Reshaping a nanobody against a mycobacterial nitroreductase

The starting design is a 121-residue nanobody set against a deazaflavin-dependent nitroreductase family protein from an unclassified Mycobacterium. Every structure and outcome here is a computed prediction, untested by experiment.

Target: MNADCDTGSGVDGQYVPSQSEWVRTQVADYEASGGVAGAPLKGRPVVILTSVGAKSGKVRKNPVMRIVDGDRYVAVASAGESLTNPSRYANLVAHPTVRLQDGASVPVFQAREVSGKEKRYYWTVAERFWPHFPEYRRLAGGRDIPIMVLEPIALTHAGATVGEQT

Starting design: QVQLVESGGGSVQAGGSLRLSCAASGVTLSDYSMGWFRQAPGKQREFVAAINRSGGRTYYADSVKGRFTITRDNAKNTMYLQMDSLKPEDTAVYYCNALRMYDGLPIEEYWGQGTQVTVSS

Modelled complex:
Amino acid sequence: MNADCDTGSGVDGQYVPSQSEWVRTQVADYEASGGVAGAPLKGRPVVILTSVGAKSGKVRKNPVMRIVDGDRYVAVASAGESLTNPSRYANLVAHPTVRLQDGASVPVFQAREVSGKEKRYYWTVAERFWPHFPEYRRLAGGRDIPIMVLEPIALTHAGATVGEQT
Amino acid sequence: QVQLVESGGGSVQAGGSLRLSCAASGVTLSDYSMGWFRQAPGKQREFVAAINRSGGRTYYADSVKGRFTITRDNAKNTMYLQMDSLKPEDTAVYYCNALRMYDGLPIEEYWGQGTQVTVSS
Repeated sequence: MNADCDTGSGVDGQYVPSQSEWVRTQVADYEASGGVAGAPLKGRPVVILTSVGAKSGKVRKNPVMRIVDGDRYVAVASAGESLTNPSRYANLVAHPTVRLQDGASVPVFQAREVSGKEKRYYWTVAERFWPHFPEYRRLAGGRDIPIMVLEPIALTHAGATVGEQT
Repeated sequence: QVQLVESGGGSVQAGGSLRLSCAASGVTLSDYSMGWFRQAPGKQREFVAAINRSGGRTYYADSVKGRFTITRDNAKNTMYLQMDSLKPEDTAVYYCNALRMYDGLPIEEYWGQGTQVTVSS
């Protein structure tokens, strides 16, 4: 089923542009320029998330705030007033393999939901990028907003020995 | 051009009441979550109250809970803050804020010019 090209990442399929004009424009400008245009939305750095719809199996592209922790990214999925159909949270749970464009690079990531201590840590990461998250969390349903951490899928160093453990 | 204009501020004795209004032009407030913030001289701006787009969910800072009530009238494109049992500590410039979020991304944010509230002991 999977080919030996990028189509094996699980983010293949027919692209369905957002019904929101500003989202379509933001994505198009960002992609066409390799992140030079469309990057700052109201002065806030964004990245473009490519994900698969939970029900449709079709490819979606959306701007998300650029929240970075080392080689990981953080996606804050607003509760209660989240995305239109379909919900981004449901999509990431159903299809956790995603692509993220940050500038010109579009590597593959694995999304996972965090809880407990780890979730508290990633809220502190998010607040460094937008300090009003605490107030908005309360308004948007408080402590139940999902946080998804995007882990890079390692394709590093061809030829690493099979027996090597790390 | 988007404008948020506060009104209803003024001076009042402790224990009194005031009602602030925030009227918008150039934007339809029903698309926005709204809030009130305040800043006393020499202090950082602090959160007071927030209300979601429909008005079905509100949140208050502990210092005002039970005394202040935030409401909105989307048909009139206006948000309100009813302030009861006022204390000298409530003296500040009060700012309204309109915020539109897209999946954790603040995509539009507007602030009013502020209205002064002074509470005398």

Numbering runs sequentially along each chain, without an antibody scheme. The binder's CDR3 loop makes most of the contacts. Its L99 and M101 lie against target W130, Y102 reaches target W22 and N62, and L105, P106 and I107 cover a patch around target L41 and M65. Binder D103 and E109 form salt bridges with target R88 and R44, respectively. CDR2 and framework residue F47 meet the target from E135 to G141.

Does R57D in CDR2, with Y110K in CDR3, make this binder stickier to the target? No, it is predicted to be far less sticky than the starting design. Binder R57 rests on target G141, while Y110 has no steady partner. The variant finds no reliable placement, so contacts cannot show whether the reversed charge or the added lysine is responsible.

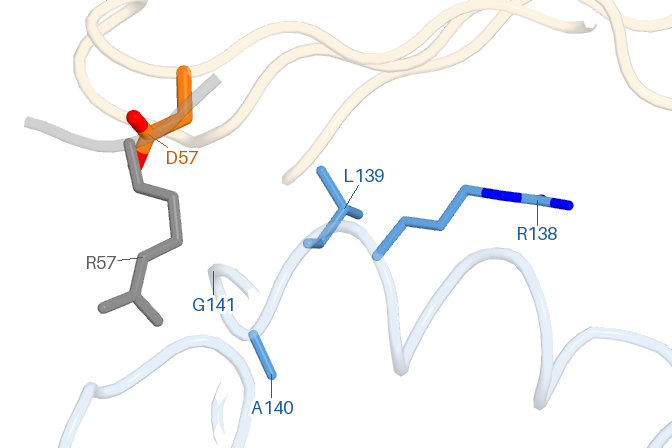
R57D beside target R138 to G141, with the old side chain gray, the new one orange and target residues blue. These views use one predicted model apiece and draw its polar contacts as dashes; only those that persist from model to model count as bonds in the text.

I'm curious: do R53Y in CDR2 and L105E in CDR3 leave the target bound more firmly? No, much less firmly in the prediction. Binder R53 only grazes target E81, but L105 nestles among target L41, V46, P63 and M65. The variant's position is uncertain. Burying a charge in that greasy patch is a plausible cause, though R53Y may contribute.

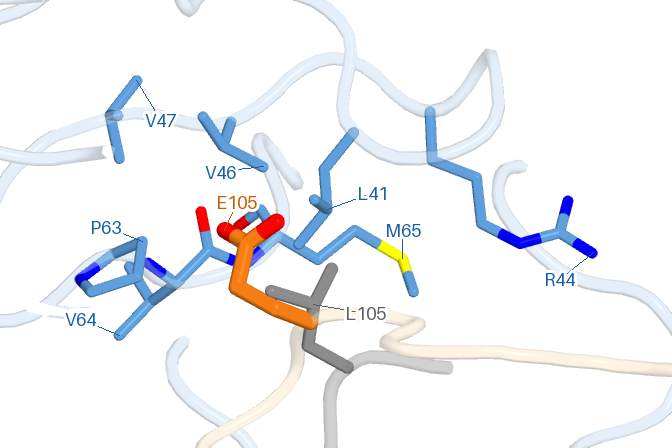
L105E, overlaid on the earlier pose, near target L41, V46, P63 and M65.

Any binding benefit from N52D and R57T, both in CDR2? None, the pair is a predicted liability. Binder N52 and R57 touch target L139 and G141, respectively, and neither replacement keeps a steady contact. Threonine may lack the reach, or aspartate may sit poorly beside leucine. New packing elsewhere, including binder F37 on target E135, does not compensate.

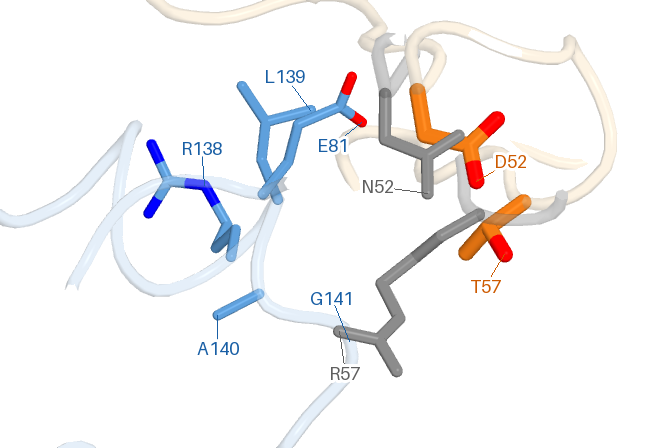
R57T and N52D near target E81, L139 and G141.

Are R57F in CDR2 and Y110W in CDR3 likely to strengthen binding? No, they are probably neutral by prediction. Phenylalanine covers target G141 as arginine does, suggesting that this contact needs no charge, and the tryptophan merely brushes target K42. Binder G104 gains a backbone hydrogen bond with target S78, while N52 leaves target L139. The starting design remains the best design so far.

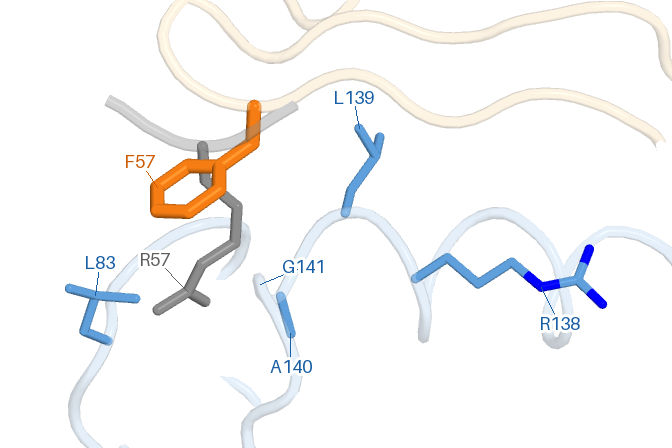
R57F near target L83, L139 and G141.

Do I107N and E109L in CDR3 strengthen or weaken the complex? They are predicted to weaken it greatly. Binder I107 lies against target W22 and L41, and E109 pairs with target R44. The mutations put a polar group at the oily contact and an oily group at the charged one. Either could explain why no dependable pose emerges.

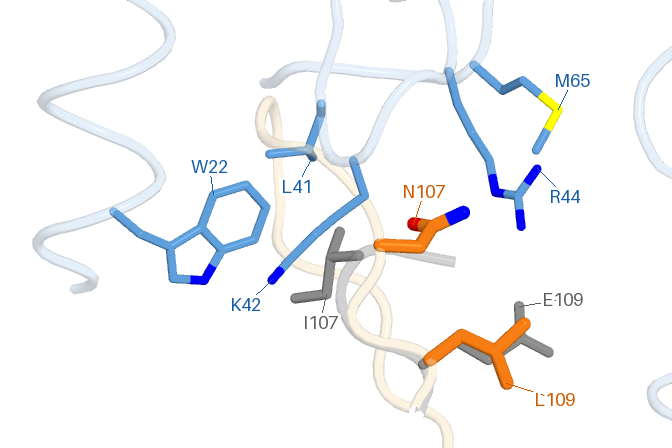
I107N and E109L, overlaid on the earlier pose, near target W22, L41 and R44.

If we make M34K in CDR1 and L105V in CDR3, do we lose affinity? No, we are predicted to gain it, and this becomes the best design so far. Valine keeps leucine's contacts with target L41 and M65, trading V46 and P63 for V64. Binder K34 skims target L139, where methionine has no steady contact. The pose shifts, bringing binder F37 against target E135 and L139. A shorter hydrophobic side chain may let the loop settle differently, but neither mutation can be credited alone.

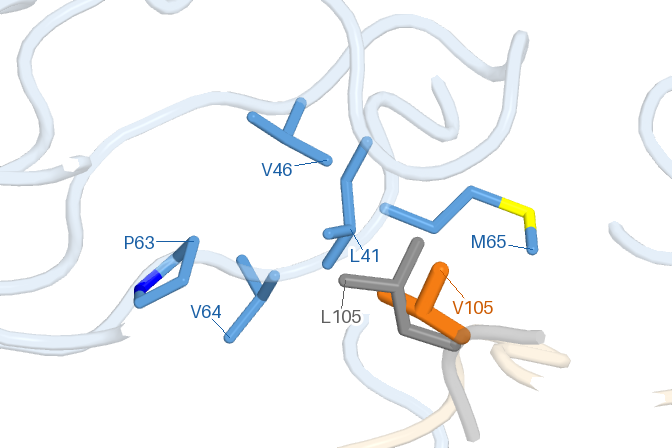
L105V among target L41, V46, P63, V64 and M65.

With M34K and L105V carried forward, do L99Y and P106M in CDR3 make the binder stickier? No, the modelled binder is far less sticky. Binder L99 fits against target W130, Y136 and L139, and tyrosine loses L139. Methionine abandons proline's place by target R44, M65 and W130 for W22 and L41, and the pose moves. Proline's rigid ring may help hold the loop in shape.

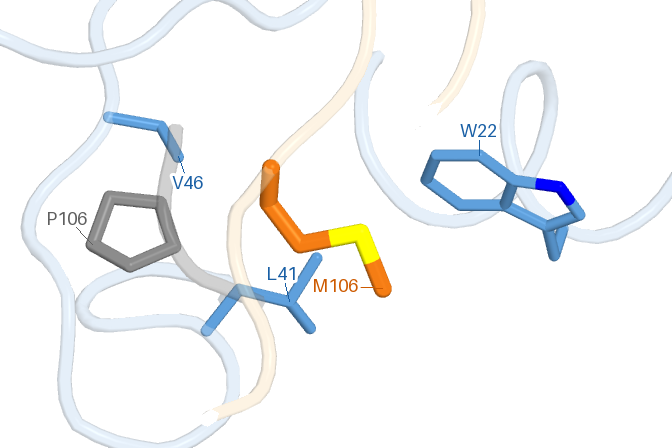
P106M near target W22, L41 and V46, with the old binder overlaid on the new pose.

Would L99F and E109M in CDR3 hold the target more firmly than the best design so far does? No, the computed hold is much looser. Phenylalanine keeps target Y136 and L139 but loses W130. In the best design so far, binder E109 hydrogen-bonds to target W130 and H132, whereas methionine only packs against them. An awkward ring, the missing hydrogen bonds or both may be to blame.

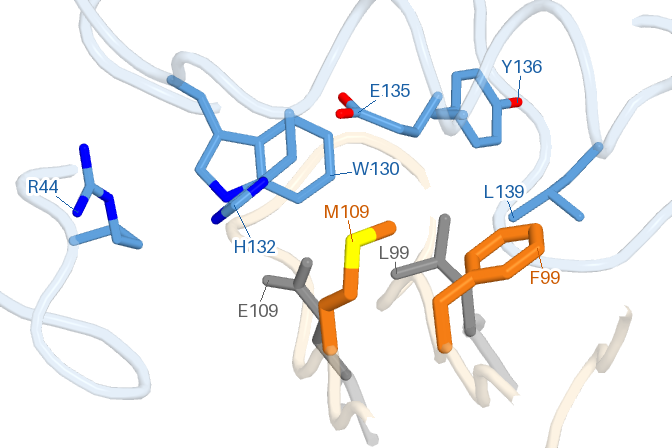
E109M and L99F near target W130, H132, Y136 and L139.

Is there a binding benefit from K34N in CDR1 with N52Y in CDR2? No, the prediction shows a cost. Position 34 loses its faint touch on target L139. Binder N52 grazes target E81, but tyrosine hydrogen-bonds to target D71 and R72 and leans on E151 and P152. These contacts belong to a different pose, so they do not reinforce the existing interface.

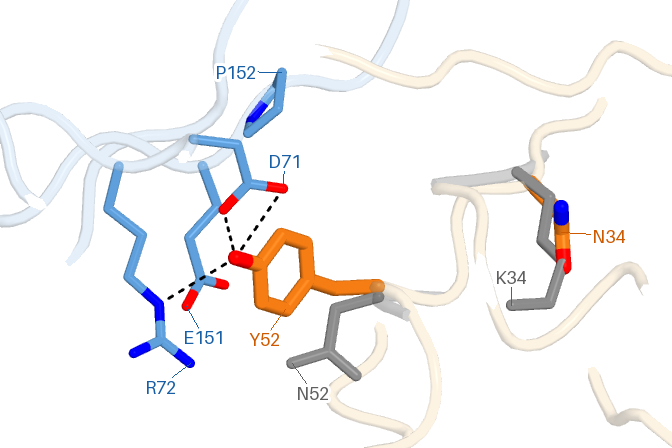
N52Y and K34N with target D71, R72, E151 and P152, the old binder overlaid on the new pose.

Is R53E in CDR2, together with P106M in CDR3, likely to strengthen binding? No, it probably weakens it greatly, according to the prediction. Binder R53 now forms a salt bridge with target E81, which a glutamate would be expected to repel. P106 again gives up its place by target R44, M65 and W130. No convincing pose is found, and the two effects cannot be separated.

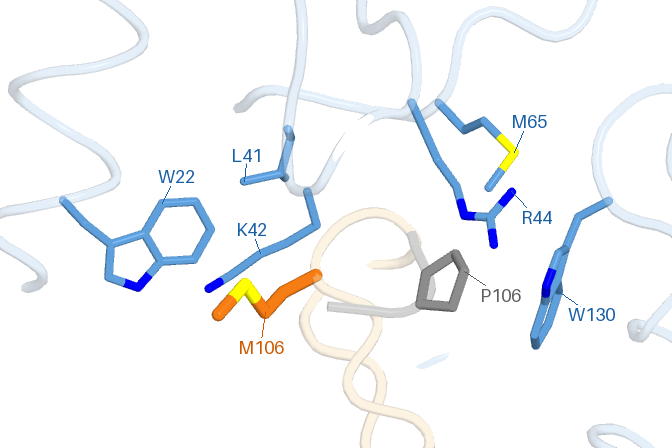
P106M, overlaid on the earlier pose, near target R44, M65 and W130.

Do G35S in CDR1 and L99N in CDR3 strengthen or weaken the complex? Neither, as modelled, so they are not kept. In a shifted pose, position 35 trades a light touch on target L139 for equally light ones on H132 and E135. Asparagine still meets target W130 and hydrogen-bonds to H132 and Y136, which may offset the loss of leucine's hydrophobic packing.

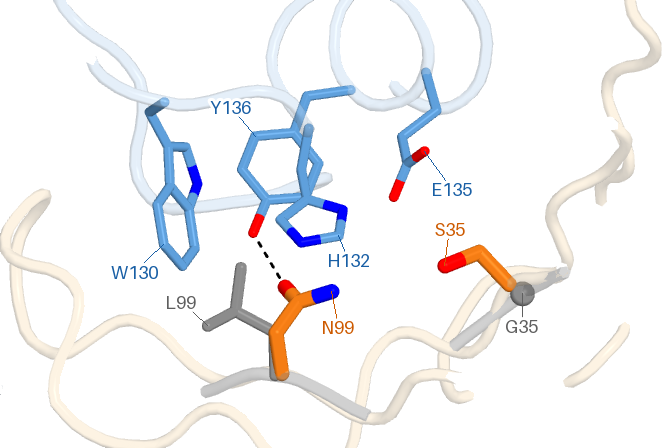
L99N and G35S near target W130, H132, E135 and Y136, with the old binder overlaid on the new pose.

If we make Y102E and E109R in CDR3, do we lose affinity? Yes, predicted affinity falls sharply. Binder Y102 spans target W22, V23, N62, P63 and R88, hydrogen-bonding to N62, while glutamate retains only W22. Arginine at 109 finds a salt bridge with target E135 but loses the hydrogen bonds to W130 and H132. The new charge pair apparently cannot repay these losses.

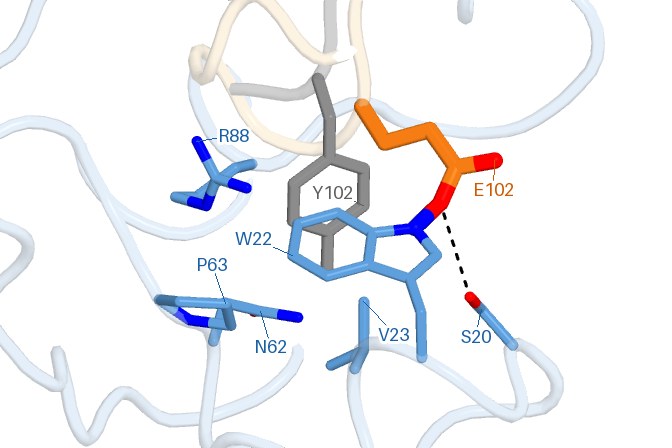
Y102E near target W22, V23, N62, P63 and R88.

Do Y59P in CDR2 and L99Y in CDR3 make the binder stickier? No, it is computed to be much less sticky. The pose shifts, and position 59 moves from target G141 to R138 and L139. Tyrosine at 99 keeps W130 but loses Y136 and L139. Large rings at 99 repeatedly accompany poor predictions, hinting at limited room, though proline could also distort the backbone.

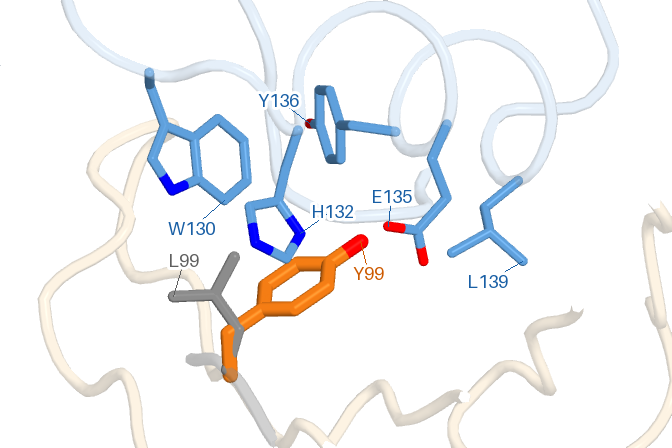
L99Y near target W130, Y136 and L139, with the old binder overlaid on the new pose.

I wonder, is the target bound more firmly with K34W in CDR1 and D103F in CDR3? No, far less firmly, the prediction says. Like lysine, tryptophan only grazes target L139. Phenylalanine adds packing on target L49, N62 and V64 and backbone hydrogen bonds to M65 and S78, but forfeits aspartate's salt bridge with R88. Binder L99, V105 and P106 also lose contacts, suggesting that the ring unsettles its neighbors.

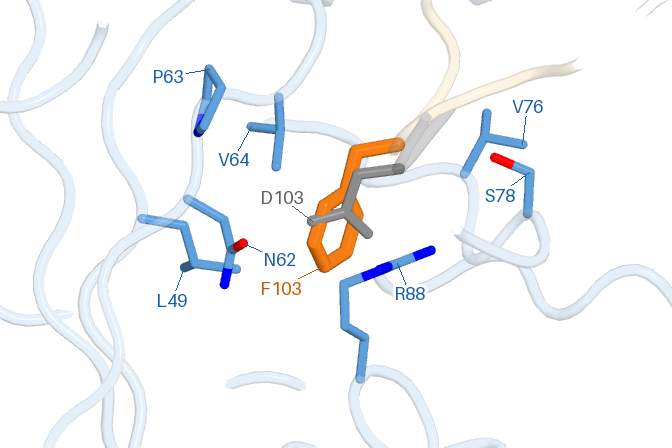
D103F among target L49, N62, V64, S78 and R88.

Any binding benefit from M101H and D103I in CDR3? None, they are a large predicted liability. Binder M101 lies against the rings of target W130 and Y136, where a stiffer, more polar histidine may fit poorly. Isoleucine cannot replace D103's charge pairing with target R88. Without a trustworthy pose, both explanations remain tentative.

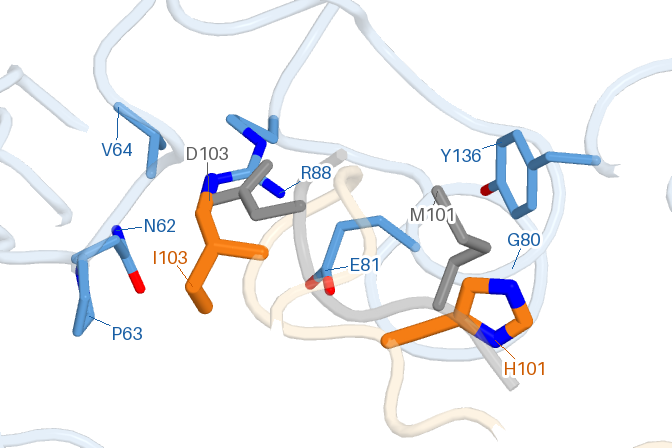
D103I and M101H near target N62, V64, R88 and Y136.

Are N97Y and Y102H in CDR3 likely to strengthen binding? Yes, the prediction favors them, making this the best design so far. Tyrosine at 97 packs against target L139, which asparagine hardly reaches. Histidine at 102 keeps only target W22, giving up the hydrogen bond to N62, while binder S33 and N52 gain contacts with target E81. Better cover for L139 may outweigh the losses, though neither mutation is tested alone.

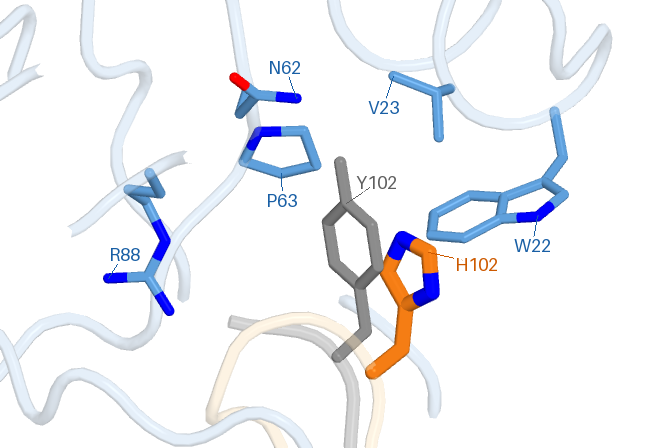
Y102H near target W22, V23, N62, P63 and R88.

With N97Y and Y102H also carried forward, do K34D in CDR1 and R57W in CDR2 strengthen or weaken the complex? They weaken the modelled complex greatly. Binder R57 now hydrogen-bonds to the backbone of target E81 and touches L83, whereas tryptophan lies on G141. Aspartate at 34 skims target L139 much as lysine does, but neighboring binder S33 loses E81 and L139. Removing positive charges and adding a negative one may disfavor the approach to E81.

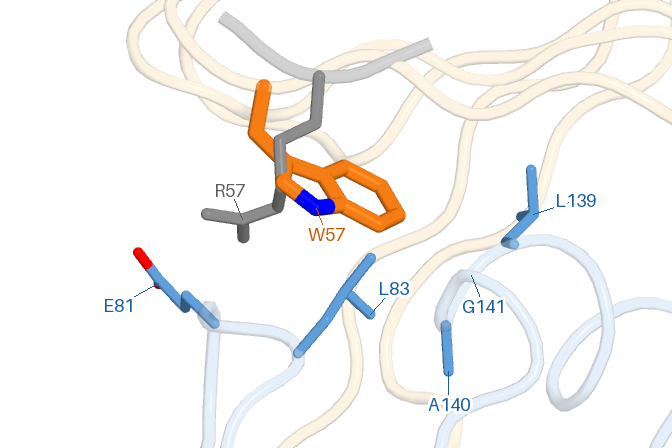
R57W near target E81, L83, L139 and G141.

The best design overall carries M34K, N97Y, Y102H and L105V. It is predicted to bind far better than the starting design, with moderate confidence in its interface.

Final design: QVQLVESGGGSVQAGGSLRLSCAASGVTLSDYSKGWFRQAPGKQREFVAAINRSGGRTYYADSVKGRFTITRDNAKNTMYLQMDSLKPEDTAVYYCYALRMHDGVPIEEYWGQGTQVTVSS

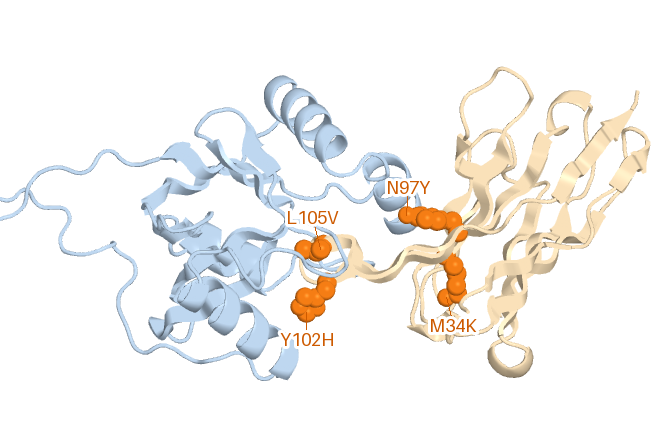
The final complex, with the target pale blue, the binder pale orange and side chains that differ from the start as orange spheres.

What does this target want from a binder? Since every step pairs mutations, preferences at single positions are inferences. The predictions favor hydrophobic binder residues V105, P106 and I107 over the patch around target L41 and M65. They favor L99 and M101 against target W130 and Y136, although asparagine at 99 is tolerated alongside G35S. Rings at binder positions 37 and 97 suit target L139 on its helix, and a ring at 102 suits target W22.

Around this core, the predictions favor aspartate at binder 103 near target R88, and glutamate at 109 for target R44, W130 and H132. Arginines at binder 53 and 57 suit the target's E81 loop. Lysine at 34 is worth keeping, though its faint contact does not explain why. The predictions argue against large rings at 99, replacing P106, hydrophobic substitutes for the CDR3 acids, and new acids in CDR2 or at 102 and 105.